Antibody Fv swaps against ribosomal protein uS17

The Fv covered a surface of strands and neighbouring loops on uS17, a small ribosomal subunit protein from Candidatus Levybacteria, where hydrophobic side chains lay among charged ones. All structures and outcomes here were computed, and none was checked by experiment.

Target sequence: MDRREFWKMKKIFEGTVTSVKMQKTVVIEIVRKSPHPLYGKLLRRSKKVKADTGDLQLNVGDKVKILETRPISKEKHFRVIEVIK

Starting Fv: VH: DVQLQESGPSLVKPSQTLSLTCSVTGDTIKYKIWSWIRKFPGNRLEYMGYVDAGGNPYYNPSLKSRISITRDTSKNQYYLDLNSVTTEDTATYYCANFSLDYWGQGTLVTVSA VL: DIVLTQSPATLSVTPGNSVSLSCRASQSVSNYLHWYQQKSHESPRLLIKYASQLESGIPSRFRGRGRGTRFRLSINSVETEDFGMYFCQQSYYEQYTFGGGTKLEIK

Predicted structure:
Amino acid sequence: MDRREFWKMKKIFEGTVTSVKMQKTVVIEIVRKSPHPLYGKLLRRSKKVKADTGDLQLNVGDKVKILETRPISKEKHFRVIEVIK
Amino acid sequence: DVQLQESGPSLVKPSQTLSLTCSVTGDTIKYKIWSWIRKFPGNRLEYMGYVDAGGNPYYNPSLKSRISITRDTSKNQYYLDLNSVTTEDTATYYCANFSLDYWGQGTLVTVSA
Amino acid sequence: DIVLTQSPATLSVTPGNSVSLSCRASQSVSNYLHWYQQKSHESPRLLIKYASQLESGIPSRFRGRGRGTRFRLSINSVETEDFGMYFCQQSYYEQYTFGGGTKLEIK
């Protein structure tokens, strides 16, 4: 990704905290559903990402909104921006 | 139920700073994102920015360094400061939550000499 | 910036008739497109979230559809309380943008 343009619109995702074992970092599960190309049934697919929590205290099961913190790369970075309690 | 209410001056002179307060009742601001939006004459809406659960702001690039959005969780309030205003900043200003399903009543701010 | 273009700018309708409003995005916003109603001297009111989900308390005569770049809001059997401004808004990116609005007025 080329950062010389300096500005890229950042995406917001919703997910659920699945792990709080790391310092200032939580694992967030993002779920999507899409039709299977062969079977037509909706498939539940998920992706886990790490998000910075700053000073927020989070529990497993909390629903959160997370923001991309930098252009998408191999390591991708996210930050928790809202907690639904 | 969550209620938001804007407060601040209705008249600001050009080159001054427009300062508004949003008071939130019915929920704490600490864990959520809170927005400022304005509506110009002629019904154009502009999303100005937000402050997030960590106290970090986002600002619409169209406002560049003129805008500041801050909060005070002990007062359950968040704030808009818009520097160096011109008559083109005359608008109705709204506070709202991030999903934009709860809005304040709006406050008309006129920028005039 | 994601530009949302609403059409028509003004729509005149007799109560009891049905209408459809258009919102077109300059690039895909998936289903992160929301519809608002704003009457004179009131704050915007959320009608439809995520393209097609009716907000609690909104009459079922309102229906949203679309995905990607093309979205529509339908009102079946318009009632006198429905006249006012209608805006679309995208939340796919943190830089939220609004459409220019459609004024729904009595014919």
């Amino acid at each position: 990704m080329d950062r010389r343009e300096f500005w890229k619109m950042k995406k917001i995702f919703e997910g659920t905290v699945t792990s709080v074992k790391m310092q200032k970092t939580v694992v967030i599960e993002i779920v999507r559903k899409s039709p299977h190309p062969l079977y037509g049934k909706l498939l539940r697919r998920s992706k886990k990402v790490k998000a910075d929590t700053g000073d927020l205290q989070l529990n497993v099961g909390d629903k959160v909104k997370i923001l991309e913190t930098r252009p998408i790369s191999k390591e991708k970075h996210f930050r928790v921006i809202e907690v639904i309690k | 139920d969550v209620q938001l209410q804007e407060s601040g001056p209705s008249l600001v002179k050009p080159s001054q700073t427009l300062s508004l307060t949003c008071s939130v009742t019915g929920d704490t601001i600490k864990y959520k994102i809170w927005s400022w939006i304005r509506k110009f004459p002629g019904n154009r809406l502009e999303y100005m920015g937000y402050v997030d659960a960590g106290g970090n702001p986002y600002y619409n690039p169209s406002l560049k360094s003129r805008i500041s959005i801050t909060r005070d969780t002990s007062k359950n309030q968040y704030y808009l400061d818009l520097n160096s205003v011109t008559t083109e900043d005359t608008a109705t200003y709204y506070c709202a939550n991030f999903s934009l399903d709860y809005w304040g009543q709006g406050t008309l701010v006129t920028v005039s000499a | 910036d994601i530009v949302l273009t609403q059409s028509p700018a003004t729509l005149s309708v007799t109560p009891g008739n049905s209408v459809s409003l258009s919102c077109r995005a300059s690039q895909s916003v998936s289903n992160y497109l929301h519809w608002y109603q704003q009457k004179s001297h009131e704050s915007p009111r959320l009608l439809i979230k995520y393209a097609s989900q009716l907000e609690s308390g909104i009459p079922s005569r309102f229906r949203g559809r679309g995905r990607g770049t093309r979205f529509r809001l339908s009102i079946n059997s318009v009632e006198t309380e429905d006249f006012g401004m209608y805006f679309c808004q995208q939340s796919y990116y943190e830089q939220y943008t609004f459409g220019g609005g459609t004024k729904l007025e009595i014919k």

HC and LC mark the binder's heavy and light chain residues, numbered sequentially along each chain. Each candidate was made from, and compared with, the parent sequence, meaning the best design so far.

Model output for HC F98H indicated improved binding, and the swap was kept. This CDR-H3 phenylalanine had rested against target I12 and K65. Histidine gave up I12 but stayed against K65 and added a hydrogen bond to it, while HC I33 gained a backbone hydrogen bond to target E82. A smaller ring with an acceptor nitrogen probably suited the lysine better.

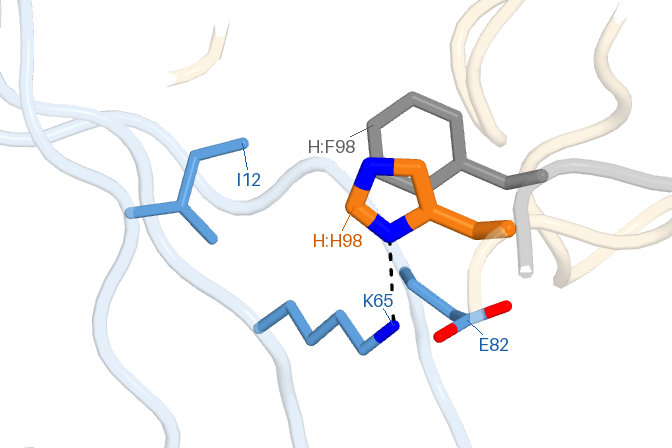
HC F98H with target I12, K65 and E82, showing the old side chain in gray, the new in orange and the target in blue. The close-ups each come from a single predicted structure, whose polar contacts are dashed; a bond that most other predictions lack is treated as absent in the text.

Next to the parent sequence, HC Y31V/I33H/H98Q with LC E94W was predicted to bind far worse and was dropped. In the parent, the three HC residues had contacted target V83, I81, E82 and K65, and LC E94 in CDR-L3 had met target K10, I12 and L67. The candidate could not be placed reliably, so no single swap could be blamed.

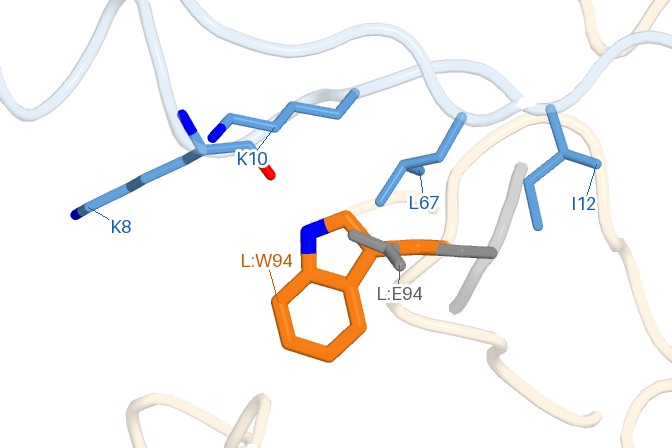
LC E94W with target K8, K10, I12 and L67.

In our computational screen, HC I33F was predicted to weaken binding greatly and was discarded. The CDR-H1 isoleucine had fitted against target I81 and E82, with a backbone hydrogen bond to the latter. No dependable binding geometry emerged with phenylalanine. Both residues are hydrophobic, which suggested that the rigid ring was too bulky here.

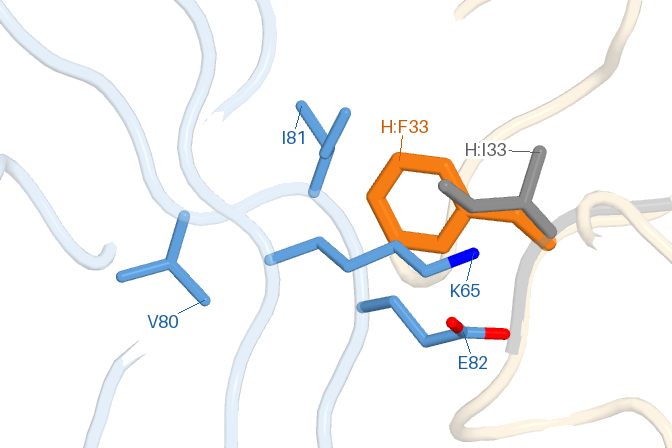
HC I33F laid onto the parent's pose, with target K65, V80, I81 and E82.

Model output for HC K32R showed improved binding, and this candidate became the parent sequence. Lysine in CDR-H1 had lain against target E82, whereas arginine reached target I84 as well. Its longer side chain and broad guanidinium group probably covered more surface while keeping a positive charge near the glutamate.

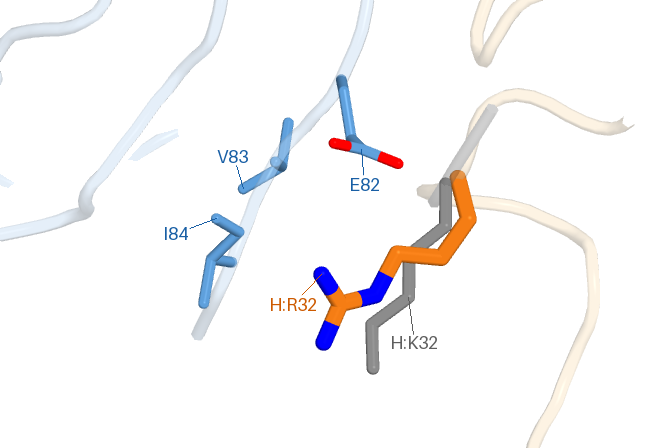
HC K32R with target E82, V83 and I84.

Compared with the parent sequence, LC Q53T was predicted to bind about equally well and was not adopted. Neither glutamine nor threonine made a lasting target contact from this CDR-L2 position, which likely explained the indifference.

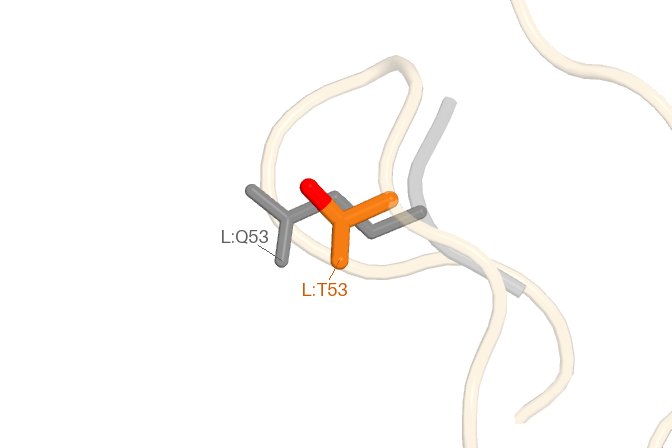
LC Q53T, with no target residue near enough to draw.

Our screen predicted that HC H98Y would weaken binding sharply, so histidine stayed. Tyrosine lost the hydrogen bond and packing with target K65 and only grazed target K10 and I12. The Fv shifted, losing hydrogen bonds from HC I33, LC Y50 and LC Y92 to target E82, E14 and K11, respectively. With phenylalanine also behind histidine, the site appeared to prefer a compact polar ring to a larger aromatic one.

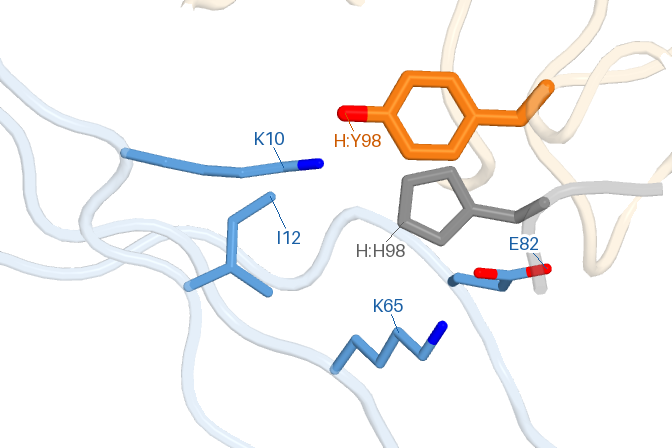
HC H98Y with target K10, I12, K65 and E82.

For HC R32L/I33L/Y50W/S99P, model output showed severely impaired binding, and the parent sequence stood. HC L32 kept target E82 but lost I84, while HC L33 kept its packing without the backbone hydrogen bond. HC W50 in CDR-H2 and HC P99 in CDR-H3 lost their predecessors' faint contacts. The Fv moved, and LC hydrogen bonds to target E14 and K11 disappeared. Proline's constrained backbone or tryptophan's bulk may have displaced it, but neither was tested alone.

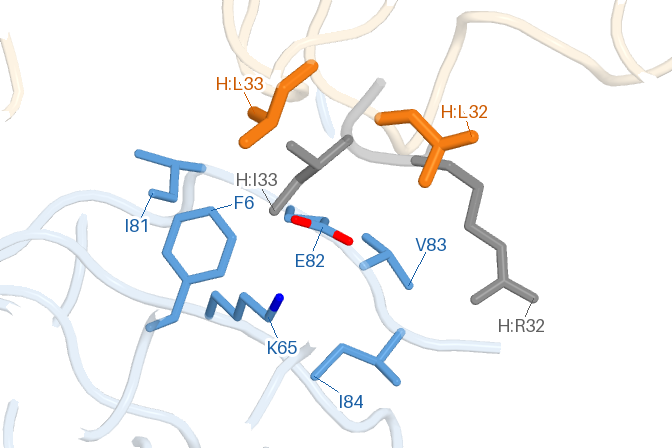
HC R32L/I33L with target F6, K65, I81, E82, V83 and I84.

Next to the parent sequence, HC Y31G/I33L/G54R with LC Y92L was predicted to bind better, and all four swaps were carried forward. HC R54 in CDR-H2 formed a salt bridge with target D55, where glycine had made no stable contact. LC L92 in CDR-L3 lost tyrosine's hydrogen bond to target K11 but still lay against it, adding packing with target F13 and a backbone pairing with I12. HC L33 preserved isoleucine's contacts.

HC G31 surrendered tyrosine's contacts with target L56, V83 and K85, but HC R32 now bonded to the V83 backbone. HC S99 gained a hydrogen bond to target K65 and LC Y32 met target F13, while HC D52 lost its salt bridge to target R79. The gains apparently outweighed the losses, though no individual swap could be credited.

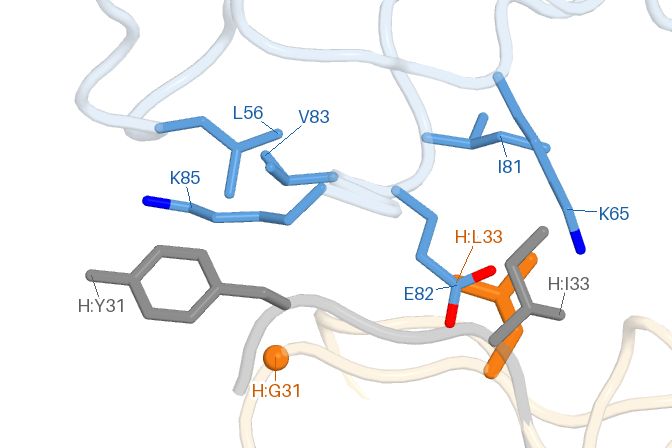
HC Y31G/I33L with target L56, K65, I81, E82, V83 and K85.

In the screen, HC S99N with LC Y32D/S91V/Y93R was predicted to weaken binding greatly and was set aside. HC S99 had bonded to target K65, and LC Y32 in CDR-L1 had engaged target F13 and the E14 backbone. LC S91 had brushed target I12, and LC Y93 had covered target M9 and K11. Trading two packing rings for charges was plausibly costly, but there was no trustworthy complex to inspect.

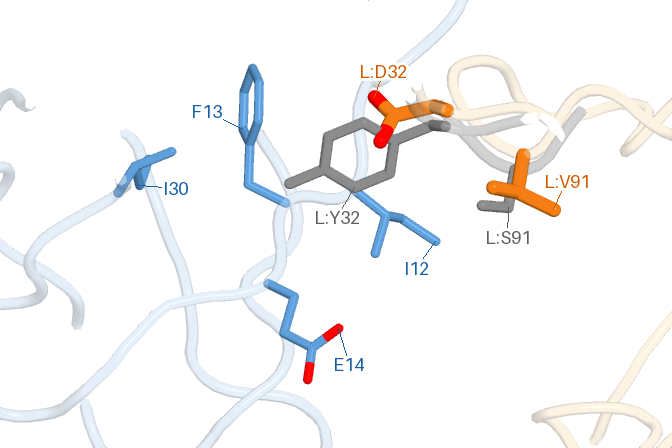
LC Y32D/S91V laid onto the parent's pose, with target I12, F13, E14 and I30.

Model output for HC R32I/L33I/H98T/S99W pointed to heavily impaired binding, and none of the swaps was kept. HC W99 spread across target E14, K63, K65, E82 and I84, and both it and HC T98 hydrogen-bonded to E82. However, both CDR-H3 hydrogen bonds to target K65 vanished, HC I32 lost the bond to target V83, and HC I33 missed target I81. HC R54 also switched its salt bridge from target D55 to target D52. The tryptophan's broad contact seemingly could not offset the disruption around it.

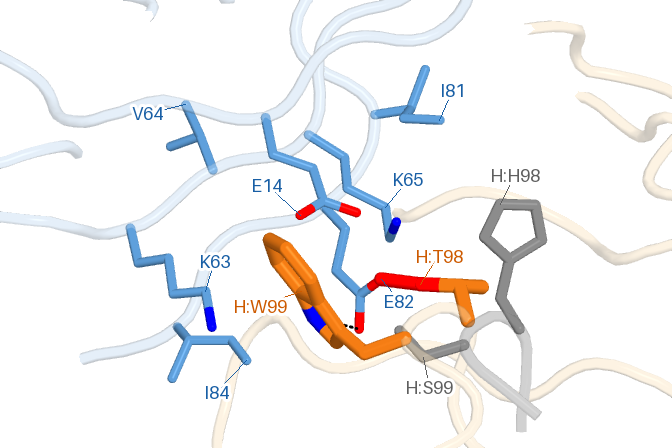
HC H98T/S99W with target E14, K63, V64, K65, I81, E82 and I84.

Against the parent sequence, HC R32K/D52N with LC L92S/Y93I was predicted to bind far worse and was rejected. No credible placement was found. The swaps reversed the earlier favourable arginine, neutralised an aspartate that only skimmed target R79, and shrank two side chains that had covered target M9, K11 and F13. Reduced packing may have contributed, but the effects could not be separated.

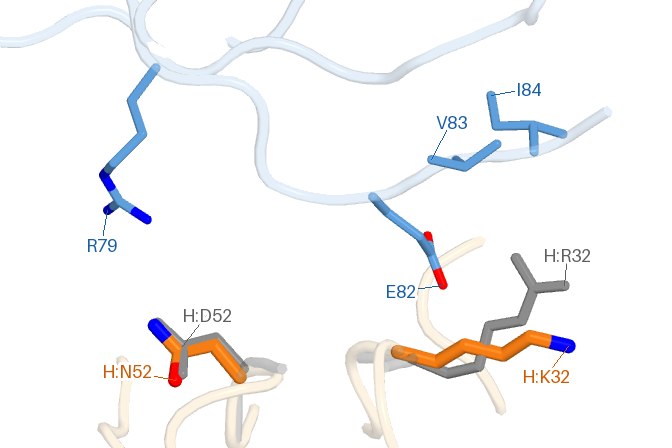
HC R32K/D52N laid onto the parent's pose, with target R79, E82, V83 and I84.

In our screen, LC Y50K was predicted to leave binding essentially unchanged, and tyrosine stayed. The CDR-L2 tyrosine had touched and hydrogen-bonded to target E14, while lysine touched it and formed a salt bridge. Charged groups pay to shed water when they pair, which may be why the new bridge brought no clear advantage.

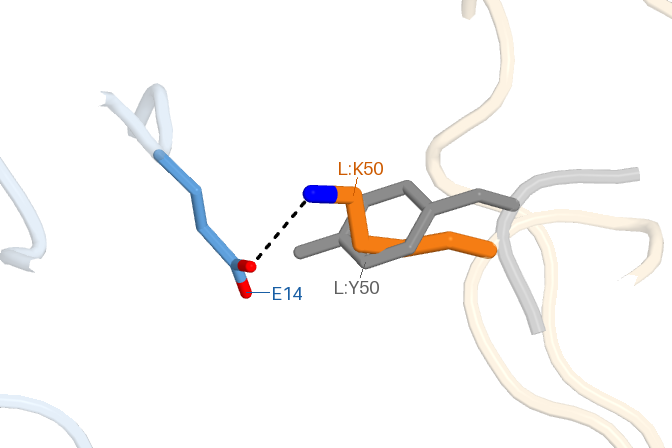
LC Y50K with target E14.

Model output for LC Y93Q showed strongly impaired binding, so the swap was dropped. Tyrosine had lain across target M9 and K11, but glutamine retained only M9, which LC Q95 now also touched. A flat ring can cover the hydrocarbon portions of both methionine and lysine, and a flexible amide probably could not replace that surface.

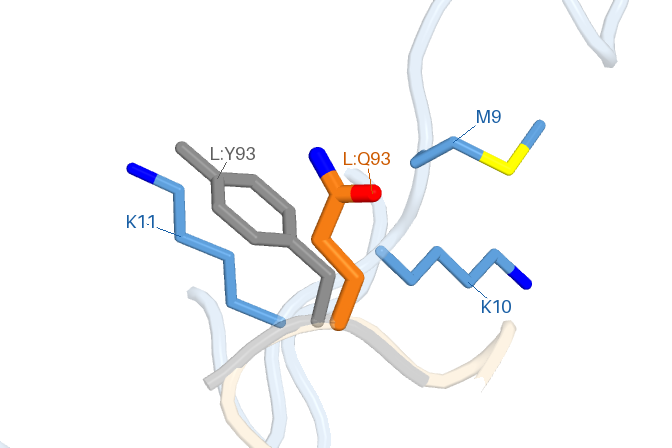
LC Y93Q with target M9, K10 and K11.

Relative to the parent sequence, LC S91I was predicted to bind far worse, and serine was retained. Both residues made only marginal contact with target I12 from CDR-L3. With isoleucine, however, the Fv repositioned: LC Y32 lost its bond to the target E14 backbone, LC Y50 lost its packing on E14, and HC R54 approached the likewise positive target R79. The branched side chain probably acted indirectly by crowding neighbouring loops.

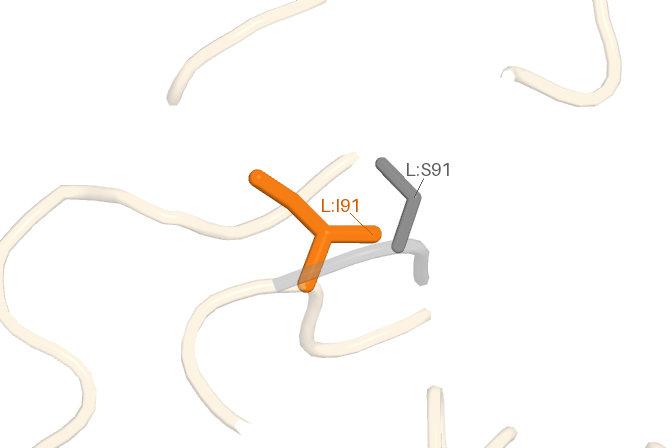
LC S91I, with no target residue within drawing distance.

The screen predicted that HC D52L would leave binding about the same, and the parent sequence was kept. The CDR-H2 aspartate had scarcely reached target R79, while leucine settled against target I81. That added hydrophobic contact brought no evident benefit, for reasons the contacts did not reveal.

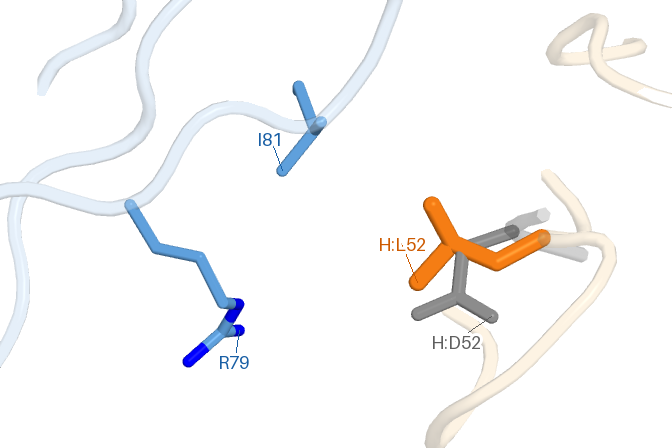
HC D52L with target R79 and I81.

The best design overall carried HC Y31G/K32R/I33L/G54R/F98H and LC Y92L. It was predicted to bind far better than the starting Fv, with moderate confidence in the modelled interface.

Final Fv: VH: DVQLQESGPSLVKPSQTLSLTCSVTGDTIKGRLWSWIRKFPGNRLEYMGYVDARGNPYYNPSLKSRISITRDTSKNQYYLDLNSVTTEDTATYYCANHSLDYWGQGTLVTVSA VL: DIVLTQSPATLSVTPGNSVSLSCRASQSVSNYLHWYQQKSHESPRLLIKYASQLESGIPSRFRGRGRGTRFRLSINSVETEDFGMYFCQQSLYEQYTFGGGTKLEIK

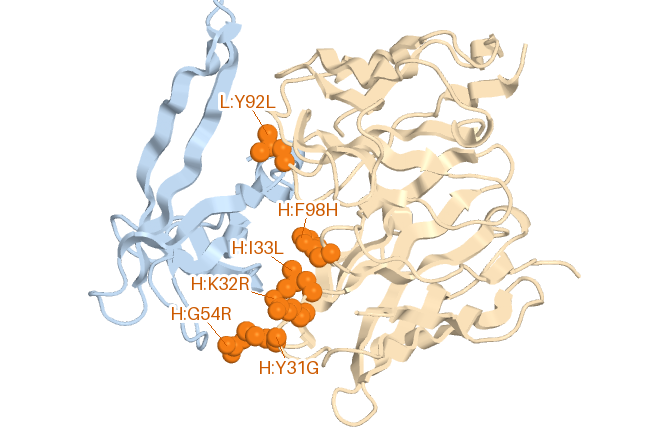
The whole final complex, with the target pale blue, the binder pale orange and side chains that differ from the start as orange spheres.

On the HC side, the predictions favoured histidine at HC 98 for target K65, arginine at HC 32 along target E82 and V83, and an aliphatic residue at HC 33 against target I81 and E82. HC S99 supplied another bond to K65, and HC R54 paired with target D55, although neither was tested alone.

On the LC side, they favoured tyrosine at LC 93 over target M9 and K11, a small residue at LC 91, and either tyrosine or lysine at LC 50 facing target E14. LC Y32, L92 and E94 added packing and hydrogen bonds to the backbone along the same stretch of target. The predictions argued against large aromatics at HC 33 and HC 98, added bulk at LC 91, and removing the ring at LC 93.